# Reshaping a Nanobody Surface for a DUF4258 Domain

The target is a bacterial DUF4258 domain-containing protein, and the binder is a nanobody. The site poses a mixed chemical problem. Greasy target residues (Ile3, Phe24, Phe43, Phe45, Leu71) sit among charged ones (Lys20, Lys66, Asp69) and exposed backbone. A binder must cover the first group without leaving the second unsatisfied.

Target sequence: MKIKFSFHAIERIKERGIEKSIIFDAIASPDKMETSSVKSDRFLFKKIYFNLQHKRDHLLIIVCEKEEDVLKVITIIDTSKISKHF

Starting nanobody: QVQLQESGGGLVQPGGSLRLSCAASGSIRSIFLQGWYRQTPGNQRELVATITSDGESFYADSLKGRFTISRENAENTVYLQMNSLKPEDTAIYYCKYLLTTSSGQLKFYWGQGTQVTVSS

Co-folded model of the target and the binder:
């Protein structure tokens, strides 16, 4: 299994009610992918999407760490403050 | 270097089927995601389907189950089976991989594209 979710990430996804397809879309088709300057095995997948519940654009950030042959989702961030975090 | 090559495109009548293939070659360590995208002139590439390395697939809502993504474990190859094709499916189809090379660098790679034309 090449993409795994931490327990914390699963709980955050559940709490936010974000569909699995939206999570994988952000990983597969990000608007921006960044690497951490401090931790080179950490990657951020950033995707602007339309949040149906709030009827506005949100920024979804998928925080991953690469461990050998596994990409582990550590947490997610879902925010309406797009320009602050993009 | 990693290279992706699509094949299987062409001209087909409405209601017909095509199977696209995309093979990756080069110094590949791990493949995490594979996908298909399509593009019409003047528009951005749009998602058609993605598949994870463990075989879980996701599709654009508008395709109504007409397309099936699959992968071949041993060959670093992803497929798109397209059935019941319509003129609006006419586009250039691109494969895209998220992978690490033997050097460990995580990066997206795109294929060159293959034309699908659905016309009577």
């Amino acid at each position: 299994m090449k993409i795994k979710f931490s327990f914390h990430a699963i709980e955050r996804i559940k709490e936010r009610g974000i569909e699995k397809s939206i999570i994988f879309d952000a990983i597969a088709s990000p608007d921006k992918m960044e690497t951490s300057s401090v931790k080179s095995d950490r990657f951020l997948f950033k995707k602007i999407y339309f949040n149906l519940q709030h009827k506005r654009d949100h920024l979804l950030i998928i925080v991953c760490e690469k461990e050998e042959d596994v990409l582990k989702v550590i947490t997610i961030i879902d925010t309406s403050k797009i320009s602050k975090h993009f | 270097q990693v290279q992706l090559q699509e094949s299987g495109g062409g001209l087909v009548q409405p209601g017909g089927s095509l199977r696209l293939s995309c093979a990756a070659s080069g110094s590949i360590r791990s493949i995490f995601l594979q996908g298909w995208y399509r593009q019409t002139p003047g528009n951005q590439r749009e998602l058609v389907a993605t598949i994870t390395s463990d075989g879980e697939s996701f599709y654009a809502d508008s395709l109504k189950g007409r397309f099936t993504i699959s992968r071949e474990n041993a060959e670093n190859t992803v497929y798109l089976q397209m059935n019941s094709l319509k003129p609006e499916d006419t586009a250039i189809y691109y494969c895209k991989y998220l992978l690490t090379t033997s050097s460990g660098q995580l990066k997206f790679y795109w294929g060159q594209g293959t034309q699908v034309t659905v016309s009577s």

Residues are numbered sequentially along each chain. Structures and outcomes alike are computed, not measured: every verdict on binding is a model's estimate from the predicted interface.

In the starting model, the binder's first loop (CDR1) lies over the target's Ile3 and Leu71, its second (CDR2) over Lys20 and Phe24, and its third (CDR3) over Phe43, Phe45 and Lys66. Each variant below is compared with the reference, the best design so far.

## 1. Leu99→Phe

The modeled complex suggests that Leu99→Phe, versus the reference, loosens binding to the target by a wide margin. The reference stays. Residue 99, in CDR3, has no steady target contact before or after the mutation. The changes appear nearby: the binder's Leu98 loses the target's Phe45, and Tyr37 trades a hydrogen bond with Ser29 for one with Asp25. The larger ring may disturb its neighbors, but these contacts don't fully explain so large a drop.

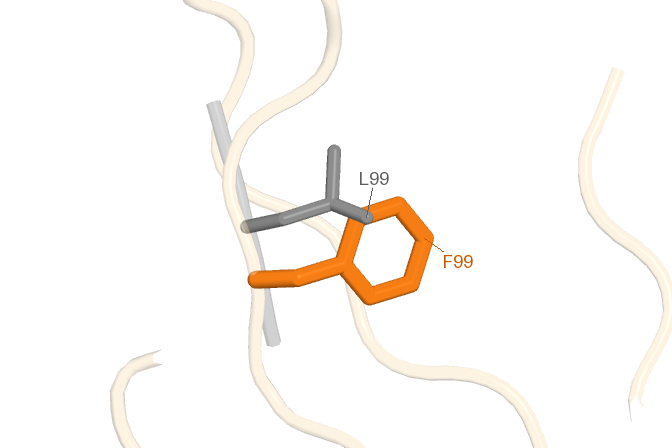
Leu99→Phe, with the old side chain gray, the new one orange and target residues in blue, though none lies close enough to be drawn. Here and below, any dashes link polar atoms that lie close in one sampled model; only those that persist from model to model count as bonds in the text.

## 2. Ser53→Gly + Thr100→Leu

The Ser53→Gly + Thr100→Leu variant shows much reduced predicted binding to the target, so the reference is kept. In CDR2, Ser53 hydrogen-bonds to the backbone of the target's Lys2. Glycine has no side chain to do this, and the contact disappears. In CDR3, Leu100 still lies against Lys66, as Thr100 did. The lost hydrogen bond is a plausible cause, though the pair doesn't separate the two mutations.

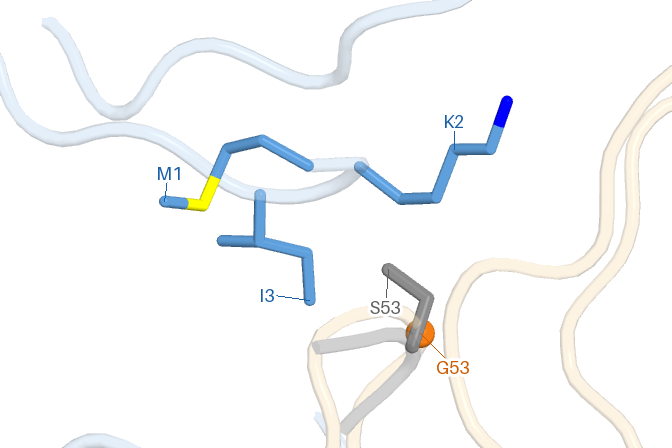
Ser53→Gly beside the target's Met1, Lys2 and Ile3.

## 3. Thr52→Pro + Leu98→Ile

Variant Thr52→Pro + Leu98→Ile on the binder: predicted affinity decreases sharply relative to the reference, which remains in place. In the reference, Thr52 in CDR2 touches the target's Phe24 and Leu98 in CDR3 covers Phe45. The model can't place the variant reliably, so there are no new contacts to read. Proline's rigidity may strain the CDR2 loop, but neither mutation can be singled out.

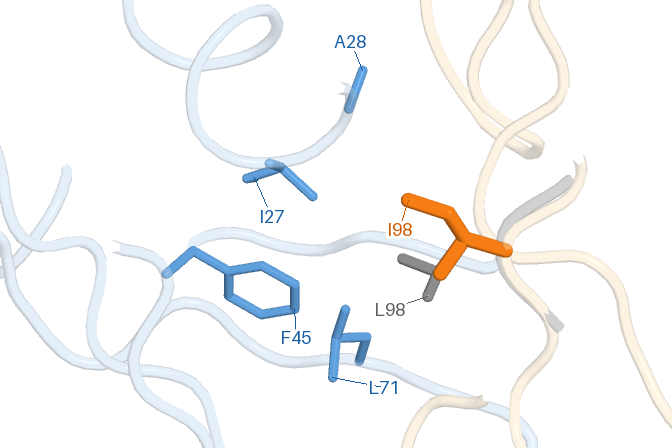
Leu98→Ile laid onto the earlier design's pose, near the target's Ile27, Ala28, Phe45 and Leu71.

## 4. Leu98→Val + Thr100→Leu

Predicted binding after Leu98→Val + Thr100→Leu is better than that of the reference, and this variant becomes the new reference. Val98 moves from the target's Phe45 to Ala28, while Leu100 reaches both Lys66 and Asp69. Elsewhere, the binder's Leu33 gains Phe24, but Glu56 loses its salt bridge with Lys20 and Ser30 its hydrogen bond with Asp69. Leucine's larger nonpolar surface may help at position 100, though the credit belongs to the pair.

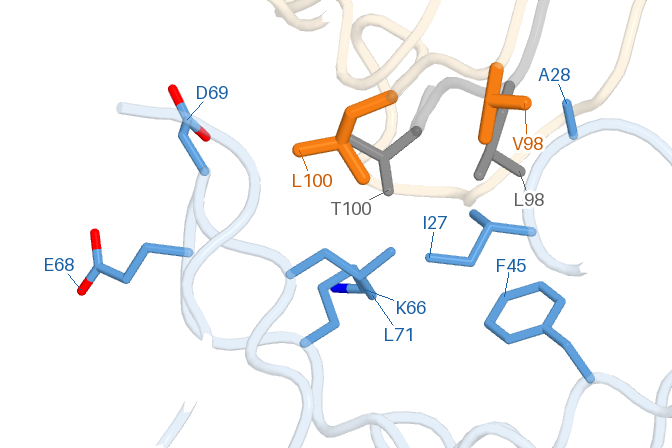
Leu98→Val and Thr100→Leu, with the target's Ile27, Ala28, Phe45, Lys66, Glu68, Asp69 and Leu71.

## 5. Phe58→Asn

The Phe58→Asn variant's predicted binding outperforms the reference, and the mutation is carried forward. Asn58, in CDR2, touches the same three target residues as the phenylalanine did: Lys20, Ser21 and Phe24. Around it, Glu56 regains its salt bridge with Lys20 and Leu47 settles against Ser21, while Gly104 loses a backbone hydrogen bond to Lys66. A smaller, polar side chain probably suits the Lys20 and Ser21 side of this patch better than a large ring.

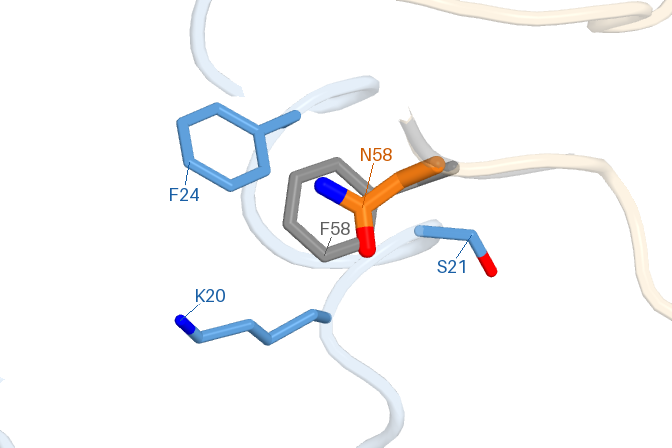
Phe58→Asn against the target's Lys20, Ser21 and Phe24.

## 6. Leu106→Arg

The modeled complex suggests that Leu106→Arg, versus the reference, greatly loosens binding to the target. The reference is unchanged. Leu106, in CDR3, covers the target's Phe43. With arginine there, the model no longer gives a dependable arrangement, so its new contacts are unknown. A likely reason is that a positive charge is a poor substitute for a nonpolar side chain against an aromatic ring.

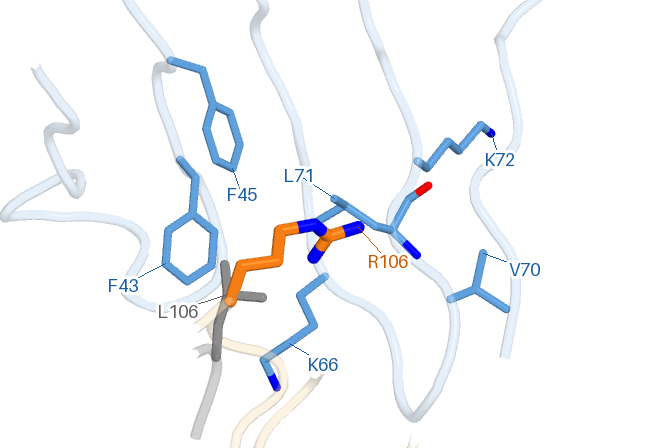
Leu106→Arg laid onto the earlier design's pose, near the target's Phe43, Phe45, Lys66, Val70, Leu71 and Lys72.

## 7. Phe32→Asp + Ser53→Arg

The Phe32→Asp + Ser53→Arg variant shows far weaker predicted binding to the target, and the reference holds. Phe32, in CDR1, spreads over the target's Lys2, Ile3, Asp69, Val70 and Leu71. Asp32 keeps none of these, instead hydrogen-bonding to the backbone of Met1. Residue 53 makes only slight contact in either form. The binder's Leu33 and Thr52 also let go of Phe24. Replacing a broad nonpolar surface with a small charged one probably costs more than the new hydrogen bond returns, though Arg53 may contribute.

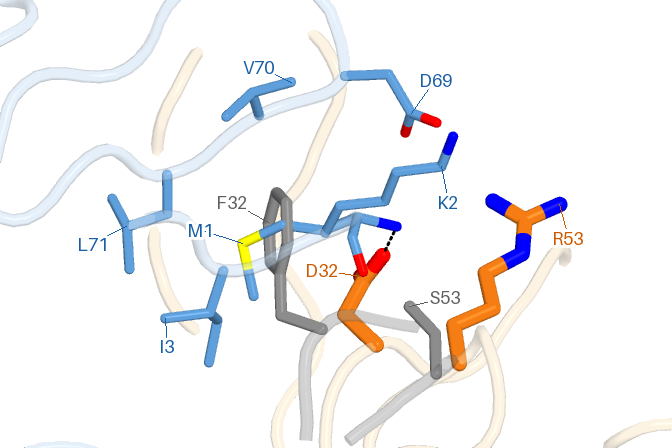
Phe32→Asp and Ser53→Arg, with the target's Met1, Lys2, Ile3, Asp69, Val70 and Leu71.

## 8. Ile31→Phe + Phe108→Leu

Variant Ile31→Phe + Phe108→Leu on the binder: predicted affinity roughly matches the reference, which is retained. Phe31, in CDR1, only grazes the target's Lys2, where isoleucine had no steady contact. In CDR3, Leu108 keeps Pro30 and Met33 but gives up Phe45. Leucine is still nonpolar, which may be why the loss is tolerated, but opposing effects from the two mutations could also cancel.

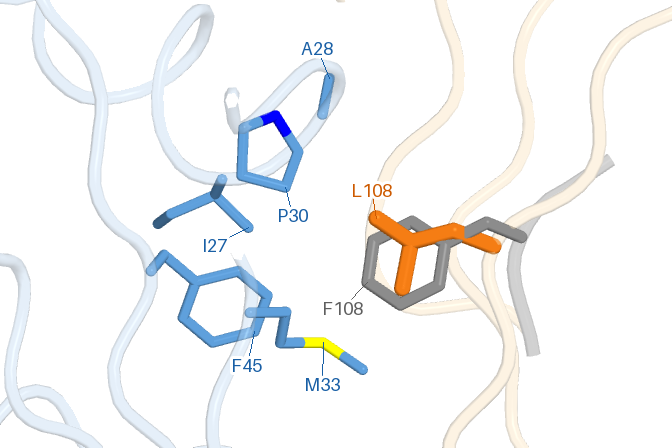
Phe108→Leu, with the target's Ile27, Ala28, Pro30, Met33 and Phe45.

## 9. Tyr59→Ile

Predicted binding after Tyr59→Ile is worse than that of the reference, so the mutation is dropped. Tyr59, at the edge of CDR2, has only a marginal contact with the target's Ser21, and Ile59 has none. So small a loss hardly accounts for the result. Tyrosine may matter more for supporting the loop than for touching the target, but the contacts can't show that.

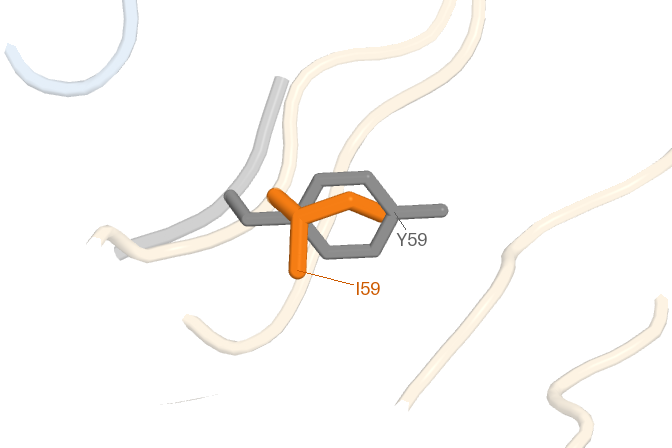
Tyr59→Ile, with no target residue close enough to be drawn.

## 10. Gly104→Tyr

The Gly104→Tyr variant's predicted binding closely parallels the reference, which stays in place. Gly104, in CDR3, only brushes the target's Lys66. Tyr104 makes a hydrogen bond to Lys66, but through its backbone rather than its new side chain. Meanwhile, the binder's Leu100 loses Asp69. One contact gained and one lost is consistent with little net change.

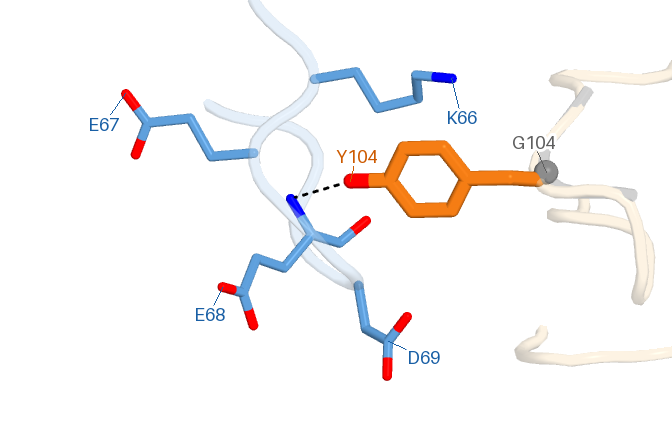
Gly104→Tyr near the target's Lys66, Glu67, Glu68 and Asp69.

## 11. Ile31→Met + Phe108→Arg

The modeled complex suggests that Ile31→Met + Phe108→Arg, versus the reference, loosens binding to the target. The reference is kept. Arg108 hydrogen-bonds to the backbone of the target's Ile27 and Ala28 and still touches Pro30, but it abandons Met33 and Phe45. Met31 adds only a faint contact with Met1. The new hydrogen bonds probably don't repay the lost nonpolar packing, although the mutations were not tested apart.

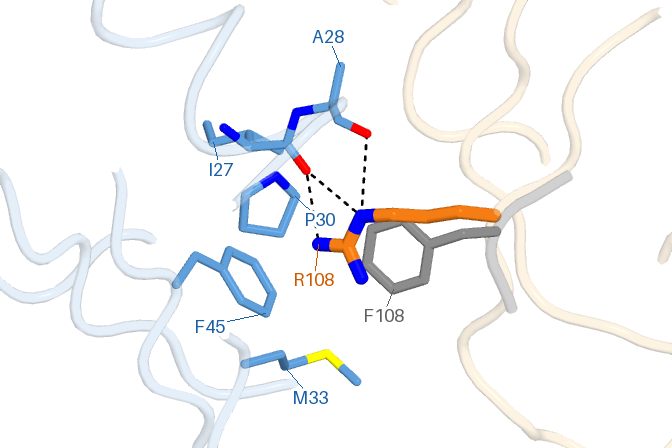
Phe108→Arg, with the target's Ile27, Ala28, Pro30, Met33 and Phe45.

## 12. Leu33→Tyr + Lys96→Arg

The Leu33→Tyr + Lys96→Arg variant shows severely reduced predicted binding to the target, leaving the reference as it was. Leu33, in CDR1, nestles among the target's Ile3, Phe24, Ile27 and Ala28. Lys96, in CDR3, hydrogen-bonds to the backbone of Ala28. The model finds no trustworthy placement for the variant. Tyrosine's extra bulk and polar hydroxyl may not suit such a nonpolar setting, but Arg96 can't be excluded as a cause.

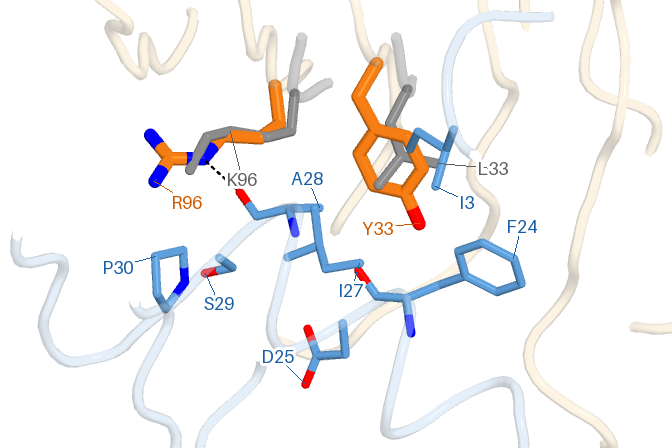
Leu33→Tyr and Lys96→Arg, with the target's Ile3, Phe24, Asp25, Ile27, Ala28, Ser29 and Pro30.

## 13. Phe32→Trp + Ser53→Lys

Variant Phe32→Trp + Ser53→Lys on the binder: predicted affinity falls far below the reference, which is retained. Trp32 holds on to the target's Leu71 and gains Met1, but loses Lys2, Ile3, Asp69 and Val70. Lys53 now rests on Met1. Asn58 also loses Ser21. Placing a positive charge at position 53, near the target's Lys2, may be unfavorable, but the result can't be assigned to either mutation.

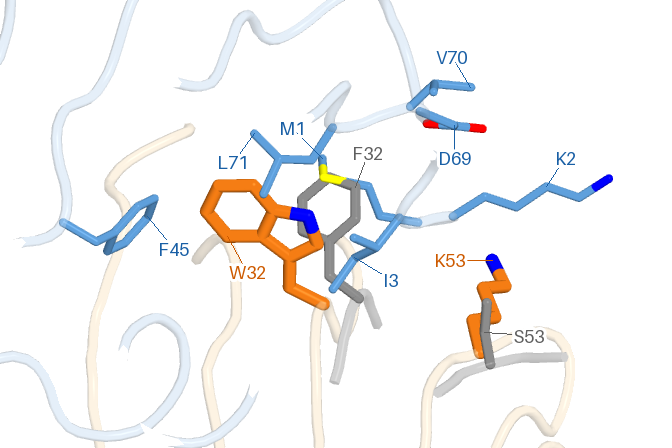
Phe32→Trp and Ser53→Lys, with the target's Met1, Lys2, Ile3, Phe45, Asp69, Val70 and Leu71.

## 14. Phe32→Ile + Val98→Phe

Predicted binding after Phe32→Ile + Val98→Phe is better than that of the reference, and both mutations are carried forward. Ile32 makes a narrower contact, with the target's Met1 and Ile3. Phe98 leaves Ala28 for Ile27 and Phe45. Nearby, Ile31 forms a backbone-to-backbone hydrogen bond with Met1, while the binder's Arg29 loses its salt bridge with Asp69. The aromatic surface of Phe98 against Phe45 may contribute, but only the pair was tested.

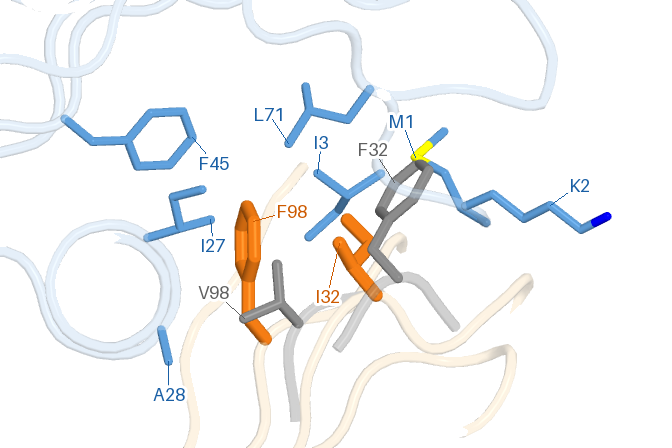
Phe32→Ile and Val98→Phe, with the target's Met1, Lys2, Ile3, Ile27, Ala28, Phe45 and Leu71.

## 15. Ser30→Leu + Tyr59→Thr

The Ser30→Leu + Tyr59→Thr variant's predicted binding falls well short of the reference, which remains. Both original residues have only slight target contacts, Ser30 with Met1 and Tyr59 with Ser21. The variant's pose is too uncertain to interpret, and the contacts don't explain so large a loss. Tyr59→Ile was also unfavorable on its own, so the change at 59 may contribute.

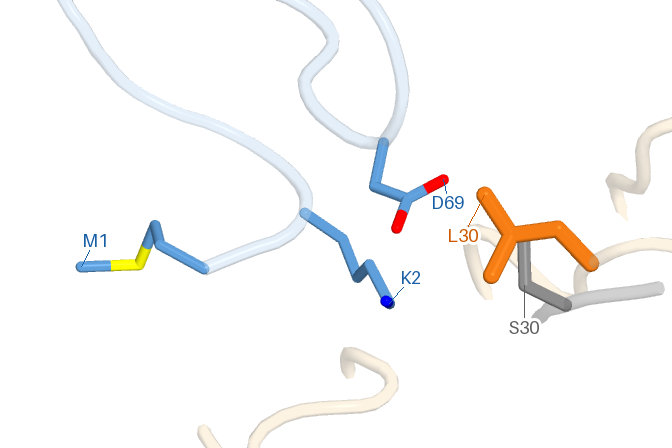
Ser30→Leu near the target's Met1, Lys2 and Asp69.

## 16. Ile31→Leu

The modeled complex suggests that Ile31→Leu, versus the reference, does not appreciably change binding to the target. The reference stands. The hydrogen bond between residue 31 and the target's Met1 runs backbone to backbone, so it can survive a change of side chain, and it does. The binder's Phe98 also gains contact with Leu71, with no clear benefit.

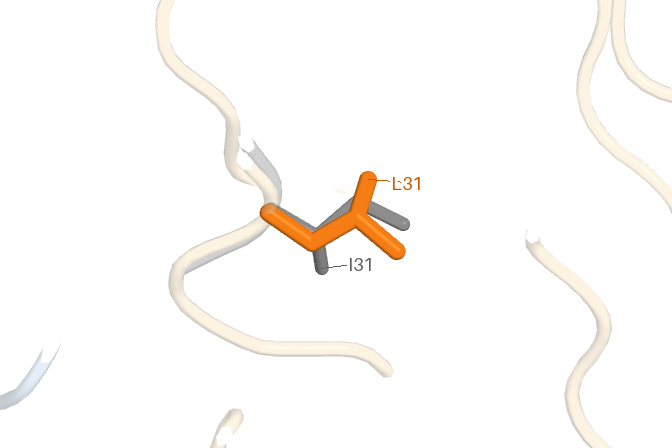
Ile31→Leu, with no target residue close enough to be drawn.

## The best design

The overall best is the variant from section 14. It differs from the start by Phe32→Ile, Phe58→Asn, Leu98→Phe and Thr100→Leu, and its predicted binding is far better than the starting design's.

Final nanobody: QVQLQESGGGLVQPGGSLRLSCAASGSIRSIILQGWYRQTPGNQRELVATITSDGESNYADSLKGRFTISRENAENTVYLQMNSLKPEDTAIYYCKYFLLTSSGQLKFYWGQGTQVTVSS

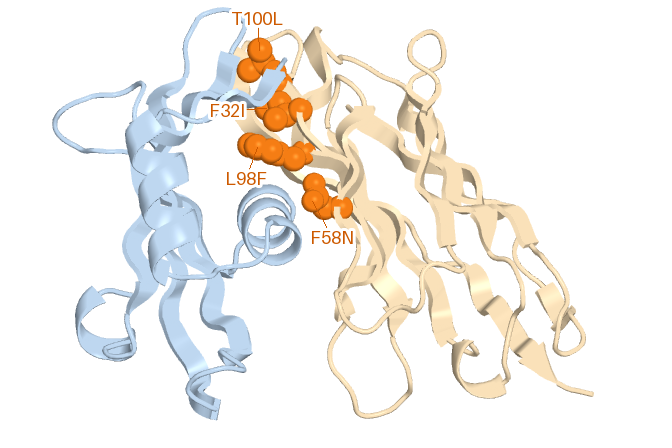
The whole final complex, target pale blue and binder pale orange, with the side chains that differ from the start as orange spheres.

## What this target wants from a binder

The predictions favor nonpolar side chains over the target's greasy patches. Leu33 sits among Ile3, Phe24, Ile27 and Ala28, Leu106 covers Phe43, and Phe108 spans Ala28, Pro30, Met33 and Phe45. Arginine at 106 is strongly disfavored. At 108, leucine appears tolerable and arginine unfavorable, though both were tested with a change at 31.

Position 32 seems to want a moderate nonpolar side chain such as isoleucine, and position 98 an aromatic one such as phenylalanine. That evidence comes from paired mutations. Leucine at 100, against Lys66, also belongs to a favorable pair.

Around Lys20, polarity helps: Asn58 is the clearest single gain, beside Glu56 and its salt bridge. Ser53 and Lys96 reach the target's backbone with hydrogen bonds and are best left alone, since every variant that changed either was predicted to be much worse, always alongside another mutation.

Finally, be careful with residues that barely meet the target. Changes at Leu99 and Tyr59 were predicted to be costly, while positions 31 and 104 look more forgiving.